Side-chain swaps in a minibinder against a Cache domain protein

The target was a Cache domain-containing protein from Gammaproteobacteria: MASTAQAEEAPESLKSVLLELHQWDQDPVLIAAIEEQNAKNVSIEQIKQRDHQWMATSDVDDFMNQLMNNEAAQHLFELESSQPYFLEMFLTANQGENVAMTNKTSDYWQGDEAKFTQAQTPGQLYVSDVEYDDSTMTYLVQVSIPMLKNDQVIGVLVVGINLDELP

The starting design was an 81-residue minibinder: DEEEDKDKAIEYYAKVAIEEEGFDEEDADLVEKLVKDPKFRKWLLKRMGPDLSDKNVEYTALRFIKLVRKWLRREKRKKRQ

The two are predicted to dock like this:
């Protein structure tokens, strides 16, 4: 559930979208991808090293391309295409590292960002403040969905919502 | 070289998208102009990876169509401002 303050500011159509997004928290394709990454037991130091390399790369390299073309990414693209108000989506594993994305993100590691840290309670979505994205010239919020296995958060799905496209 | 391969891939997927009716008539005309626009090409390549292989043709074409539509929505907002 979104925080009380943000829910009070949300338009009725955003509340409907949040109810839709709640249903995705056990999506089997996304859960499988998270579990695969979590099973690798990559150290936080290796994740941060990859994050540094990611932020130093201006183009899309092979590793980033893999995250945009794997099975989970194709599934995210289908979900993104299901409604006009879905802008971008990316999925993290349990330490906040990306496992799939529909567009290149600015960071590989989300572990110190509110979109990850505030989505660690089962069933409790996090809704960001309203942001303006210069690249798309849109006002958006990011919604973070704690992804669940056996009632435990194992990763986070982040969904960008175009506020201008809400019904 | 890889830059030439990326340029060929963009032209290929634009052709596929137009032929498969991924765009309406208005947008198809804009796509033909967009694939020649260096600003669009630069923007696109930061969002589409270097792997435009034929193994993923359908998926890559759908991504291309989606990205073109995002660009066109952005251009419409600029004109209203």
């Amino acid at each position: 559930m979104a925080s009380t303050a943000q829910a009070e500011e949300a338009p009725e159509s955003l509340k409907s979208v949040l109810l839709e997004l709640h249903q995705w928290d056990q999506d089997p394709v996304l859960i499988a991808a998270i579990e695969e990454q979590n099973a690798k037991n990559v150290s936080i130091e290796q994740i941060k090293q990859r994050d540094h390399q990611w932020m130093a790369t201006s183009d899309v390299d092979d590793f980033m391309n893999q995250l945009m073309n794997n099975e989970a990414a194709q599934h995210l693209f289908e979900l993104e295409s299901s409604q006009p108000y879905f802008l971008e989506m990316f999925l993290t594993a349990n330490q906040g590292e990306n496992v799939a994305m529909t567009n290149k993100t600015s960071d590989y590691w989300q572990g110190d960002e509110a979109k990850f840290t505030q989505a660690q309670t089962p069933g409790q979505l996090y809704v960001s403040d309203v942001e303006y994205d210069d690249s798309t010239m849109t006002y958006l919020v990011q919604v973070s969905i704690p992804m669940l296995k056996n009632d435990q958060v194992i990763g986070v799905l982040v969904v960008g919502i175009n506020l201008d496209e809400l019904p | 070289d890889e830059e030439e391969d990326k340029d060929k891939a963009i032209e290929y997927y634009a052709k596929v998208a137009i032929e498969e009716e991924g765009f309406d008539e208005e947008d198809a005309d804009l796509v033909e102009k967009l694939v020649k626009d260096p600003k669009f090409r630069k923007w696109l390549l930061k969002r589409m990876g270097p792997d435009l292989s034929d193994k993923n043709v359908e998926y890559t074409a759908l991504r291309f169509i989606k990205l073109v539509r995002k660009w066109l929505r952005r251009e419409k907002r600029k004109k209203r401002q």

The site comprised a helical patch of the target (M68, N69, Q74, F77, E80), neighbouring loops (V60, N103, S135, T136) and strand residues (L87, M137, T138). The binder met it chiefly through its fourth helix: Y59, L62, R63 and K66 gathered around target F77, while binder R74 and R77 reached target residues 135–138. All structures and binding effects described here were computed, and none was measured. Each round altered the baseline, the best design up to that point.

Round 1 introduced L62R/R73K in the fourth helix. Binder L62 had rested against target F77, and R73 had only grazed target E165. The pair was predicted to strengthen binding greatly and became the baseline. R62 kept the F77 contact and added a salt bridge to target E78, while K73 remained peripheral. Arginine can lay its aliphatic stem on a ring and pair its tip with a nearby acid, a plausible explanation, although neither swap was tested alone.

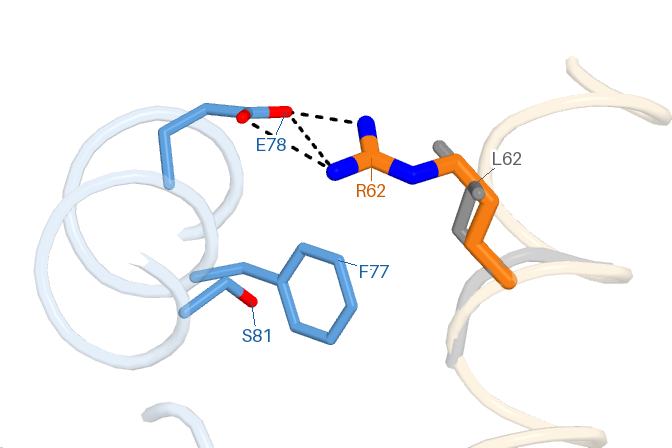
L62R with target F77, E78 and S81; in the close-ups the old side chain is gray, the new one orange and target residues blue. In every panel, a dashed line is a polar contact in that particular model; a bond that most other predictions lack is treated as absent in the text.

Round 2 made I65L in the same helix, where isoleucine had no lasting target contact. Bearing this swap, the binder was predicted to bind more strongly, and L65 was carried forward. It made no lasting contact either, so any benefit was presumably indirect, perhaps through leucine's greater preference for helices.

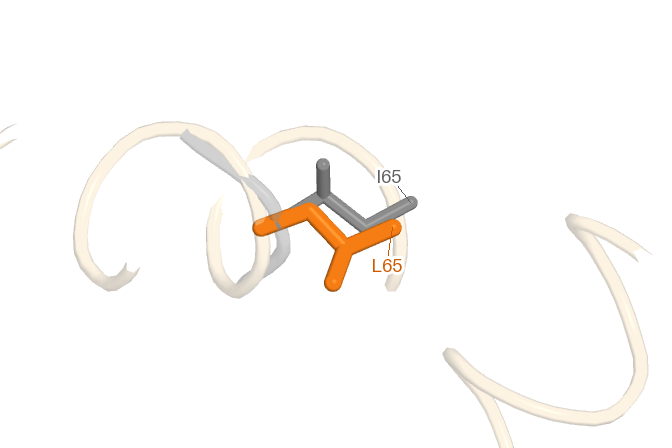
I65L, with no target residue near enough to draw.

Round 3 tried R47G/R77K. Binder R47, in the third helix, had brushed target V60, M68, N103 and S135; binder R77 had hydrogen-bonded to the backbone of target T136 and M137. The variant was modelled to engage the target less strongly and was dropped. K77 lost the T136 bond but gained one to target T138 and a salt bridge with target D164. The lost bond may have mattered, or glycine may have loosened its helix.

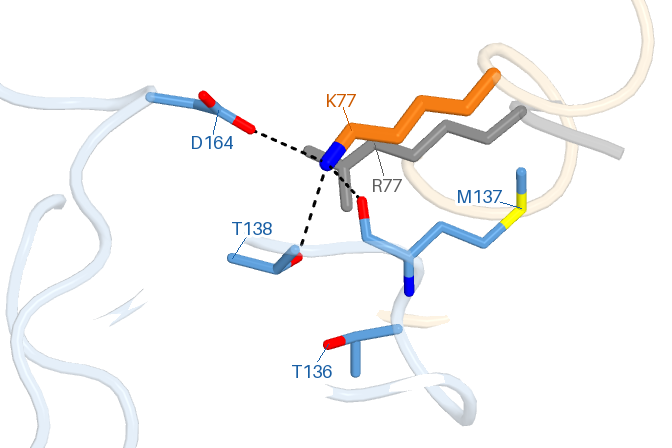
R77K with target T136, M137, T138 and D164.

Round 4 paired Y59I/R62Y. Binder Y59 had hydrogen-bonded to the backbone of target M68 and lain against N69, Q74 and F77; binder R62 had touched target F77 and E78. The predicted outlook for binding was strongly negative, and the baseline stood. No reliable binding arrangement emerged. Removing a broad ring and a salt bridge together may have undermined the central patch.

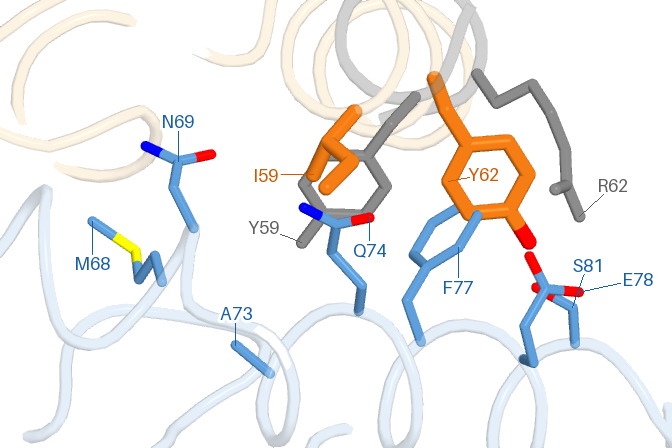
Y59I/R62Y laid onto the earlier design's pose, with target M68, N69, A73, Q74, F77, E78 and S81.

Round 5 made L34A in the binder's second helix, at a position without sustained target contact. Computed binding came out weaker, and leucine was kept. Alanine also stayed clear of the target, so the cost may have lain in the binder's own packing.

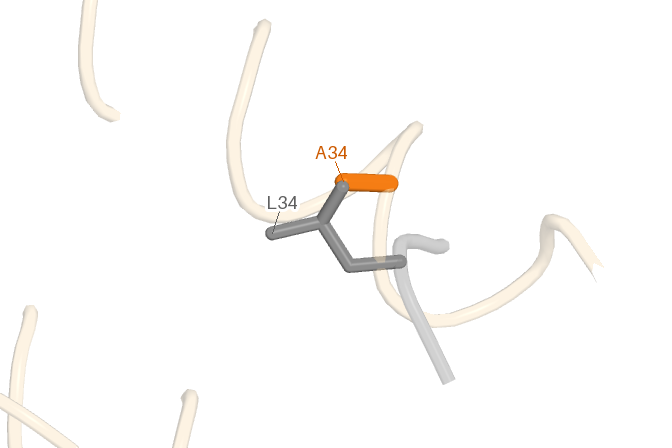
L34A, with no target residue within drawing range.

Round 6 tested R63P/L67A in the fourth helix. Binder R63 had leaned on target M68 and F77, and L67 had skimmed target N103. Predicted binding afterwards was much weaker, and both swaps were discarded. The variant could not be placed on the target with confidence. Proline lacks a backbone amide hydrogen and probably distorted this helix, though L67A may have contributed.

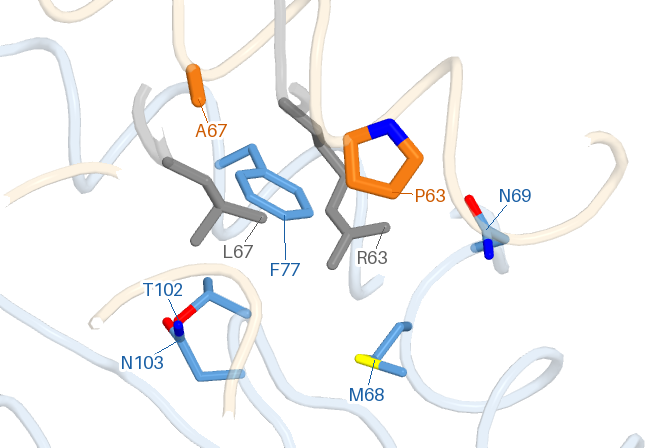
R63P/L67A with target M68, N69, F77, T102 and N103.

Round 7 made V16L in the first helix, where valine had no regular target contact. The swap was predicted to leave binding about as it was and was not adopted. Leucine likewise stayed off the interface, and its extra bulk appeared to be tolerated.

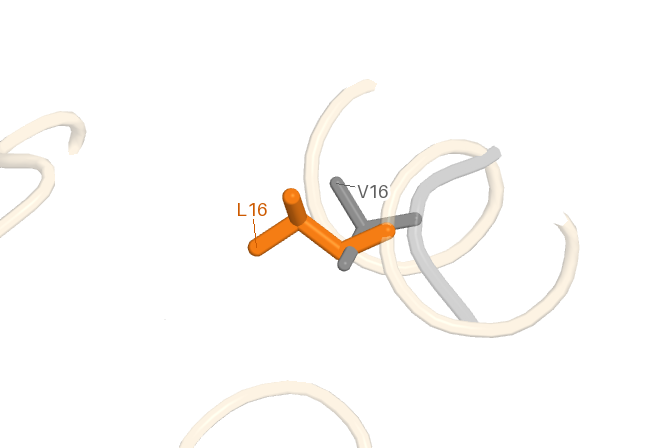
V16L, with no target residue close enough to show.

Round 8 combined K46L/Y59F/K73R/K78Q. Binder K46 had grazed target residues 58–60 and K104, Y59 had held its place by target M68 and F77, K73 had by now paired with target E165, and K78 had touched target M137. With these swaps the binder was expected to bind far less strongly, and the set was rejected. F59 kept the ring contacts but, lacking a hydroxyl, lost the M68 hydrogen bond. The other replacements preserved their contacts, leaving so large a decline without a clear cause.

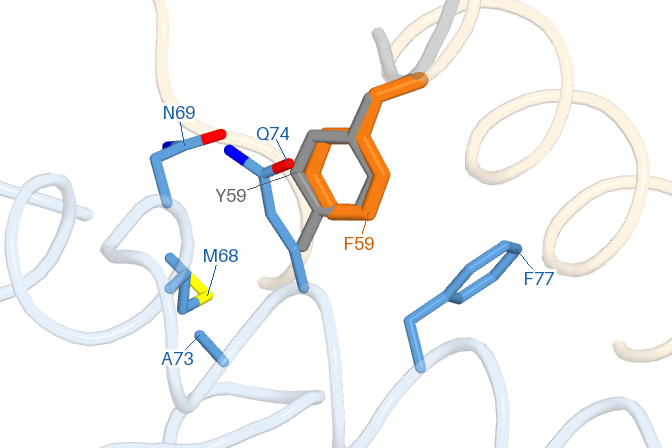
Y59F with target M68, N69, A73, Q74 and F77.

Round 9 brought R47Y/K55H/Y59H/K78M. Binder R47 had been marginal to the interface and loop residue K55 outside it; Y59 had sat on the target's helical patch and K78 on target M137. The variant engaged the target far less strongly in the prediction and was set aside. H59 retained tyrosine's contacts and added a hydrogen bond to target N69, while binder K66 traded its bond to target S81 for one to T102. Histidine's smaller, more polar ring may have suited the patch less well, but its effect was not isolated.

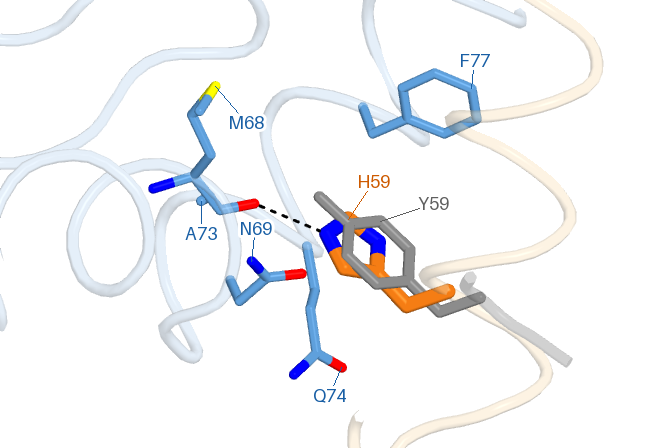
Y59H with target M68, N69, A73, Q74 and F77.

Round 10 made K66R. Binder K66 had lain against target F77 and E80, forming a salt bridge with E80 and a hydrogen bond to S81. The computed outlook was negative, and lysine stayed. R66 still touched F77 but bonded instead to the backbone of target E80 and F86, as binder K70 took up the salt bridge. The broader guanidinium group seemed to fit less well despite its identical charge.

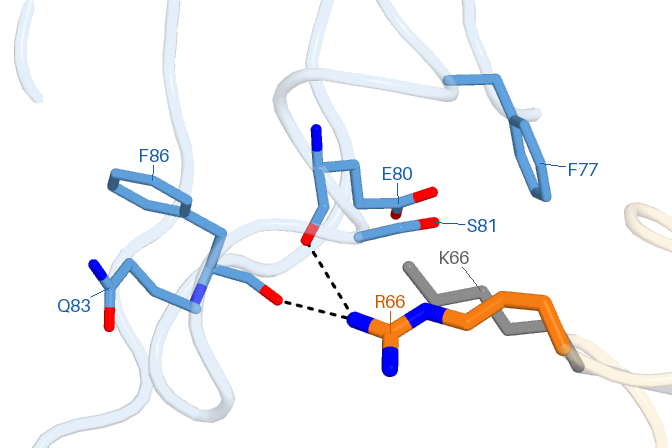
K66R with target F77, E80, S81, Q83 and F86.

Round 11 combined G49S/N56L/Y59F/K73L. Binder loop residues G49 and N56 had only brushed the target, G49 at V60 and N65, N56 at Q74. Y59 had bonded to target M68, and K73 had paired with target E165. Modelled binding came out stronger, and all four swaps entered the baseline. S49 settled against target V60 and L56 against N69, while F59 kept the ring contacts. The M68 bond, the E165 salt bridge and binder K66's bond to target S81 disappeared. Closer loop packing may have outweighed these losses, and Y59F alone now seemed an unlikely cause of the decline in round 8.

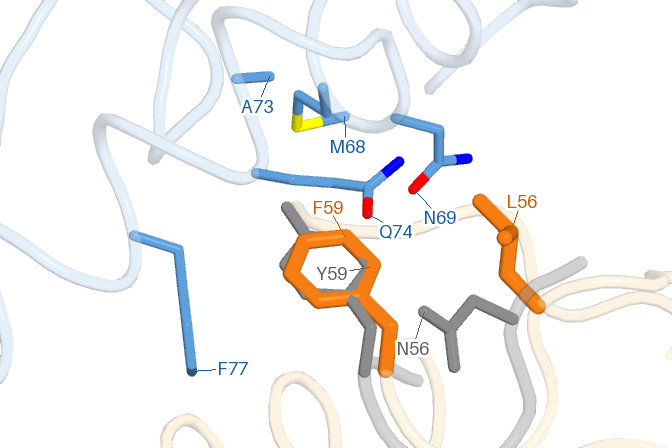
Y59F/N56L with target M68, N69, A73, Q74 and F77.

Round 12 made K78I in the fourth helix, where lysine now only grazed target M137. Predicted binding was essentially the same, so K78 remained. Isoleucine touched M137 just as lightly, suggesting that this edge position contributed little.

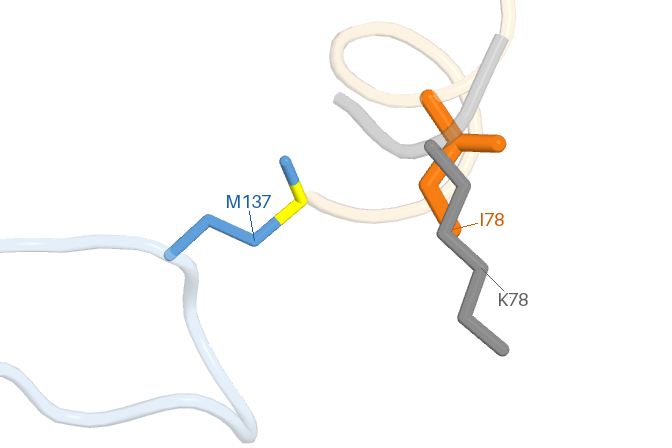
K78I with target M137.

Round 13 paired M48V/K66R. Binder loop residue M48 had made slight contact with target V60, and K66 had engaged target F77 and E80. The pair was predicted to weaken binding sharply and was not retained. No dependable placement was found. K66R had already fared worse alone, but this larger drop suggested a cost from M48V too.

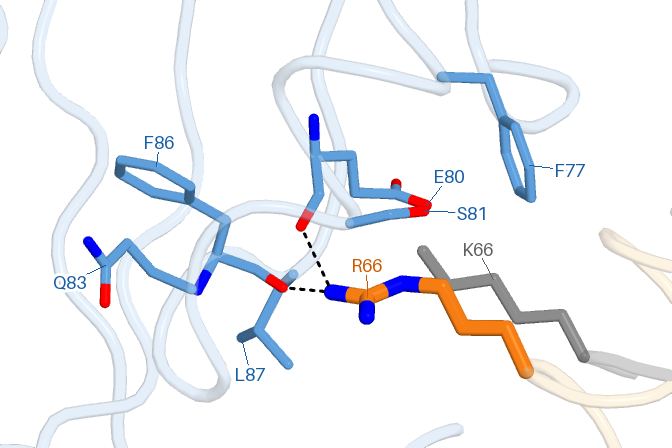
K66R with target F77, E80, S81, Q83, F86 and L87.

Round 14 tried L45K/S49W/F59Y/R62M. Binder L45, in the third helix, had skimmed target D59 and V60, and S49 had rested on V60. Binder F59 and R62 had shared target F77, with R62 also pairing with E78. The binder bearing these swaps was predicted to bind far less strongly, and the baseline held. Its position on the target was uncertain. Tyrosine had been accommodated at 59 earlier, so likelier causes were tryptophan's bulk, the lost charge at 62 or lysine replacing a hydrophobic residue.

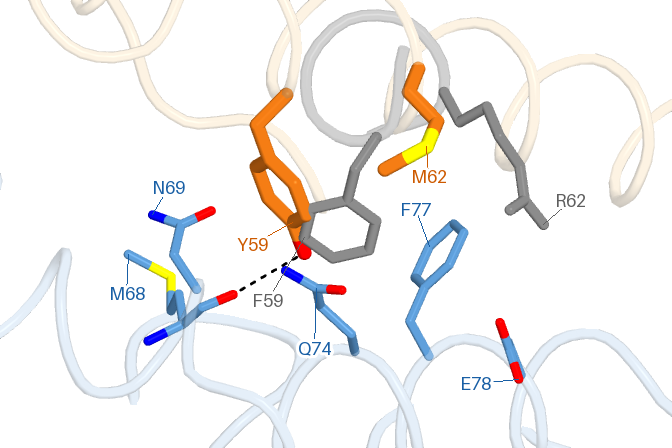
F59Y/R62M with target M68, N69, Q74, F77 and E78.

Round 15 made M48V alone, replacing the methionine that grazed target V60. The variant was computed to engage the target much less strongly and was dropped. Valine grazed V60 too, so the contacts did not explain the loss. A short, branched side chain may have upset the loop's shape or the binder's internal packing.

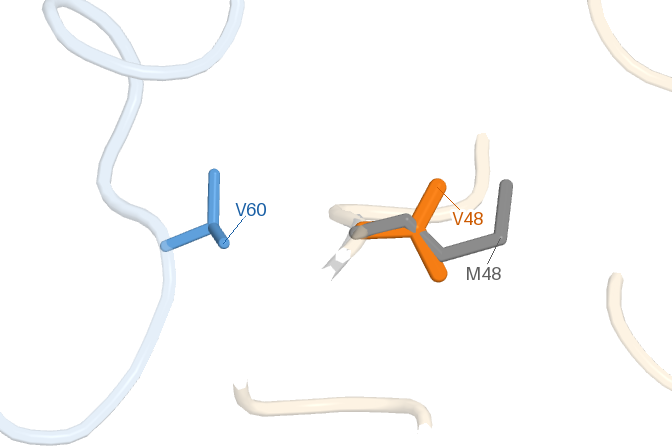
M48V with target V60.

The best design overall came from round 11. It differed from the start by G49S/N56L/Y59F/L62R/I65L/R73L and was predicted to bind far better, with a confidently modelled interface: DEEEDKDKAIEYYAKVAIEEEGFDEEDADLVEKLVKDPKFRKWLLKRMSPDLSDKLVEFTARRFLKLVRKWLLREKRKKRQ

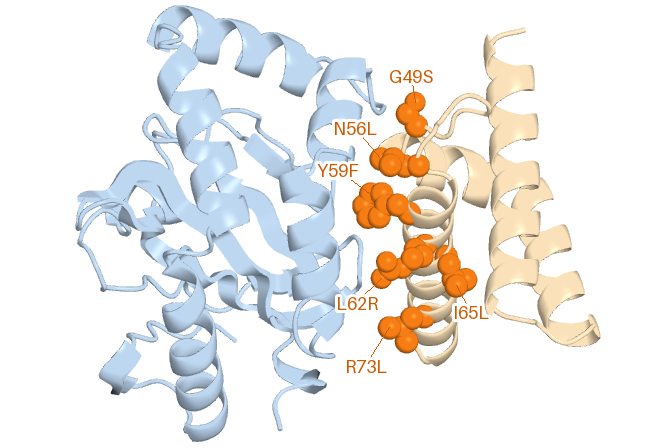
The final complex, with the target pale blue, the binder pale orange and side chains that differ from the start as orange spheres.

Overall, the predictions favored an intact fourth helix built around target F77: a six-membered aromatic ring at binder position 59, arginine at 62 reaching target E78, arginine at 63 beside target M68, and lysine at 66 pairing with target E80. Further along, the best design used K70 to hydrogen-bond to target N103, and R74 and R77 to bond to the backbone of target residues 134–136 and pack on M137. In the binder's loops, a small serine at 49 and leucine at 56 were favored as part of a set. Leucine at 34 and 65 and methionine at 48 mattered despite little or no target contact. The predictions argued against L34A, M48V and K66R individually and, less directly, against proline in the contact helix, glycine at 47, a bulky residue at 49 or loss of the charge at 62.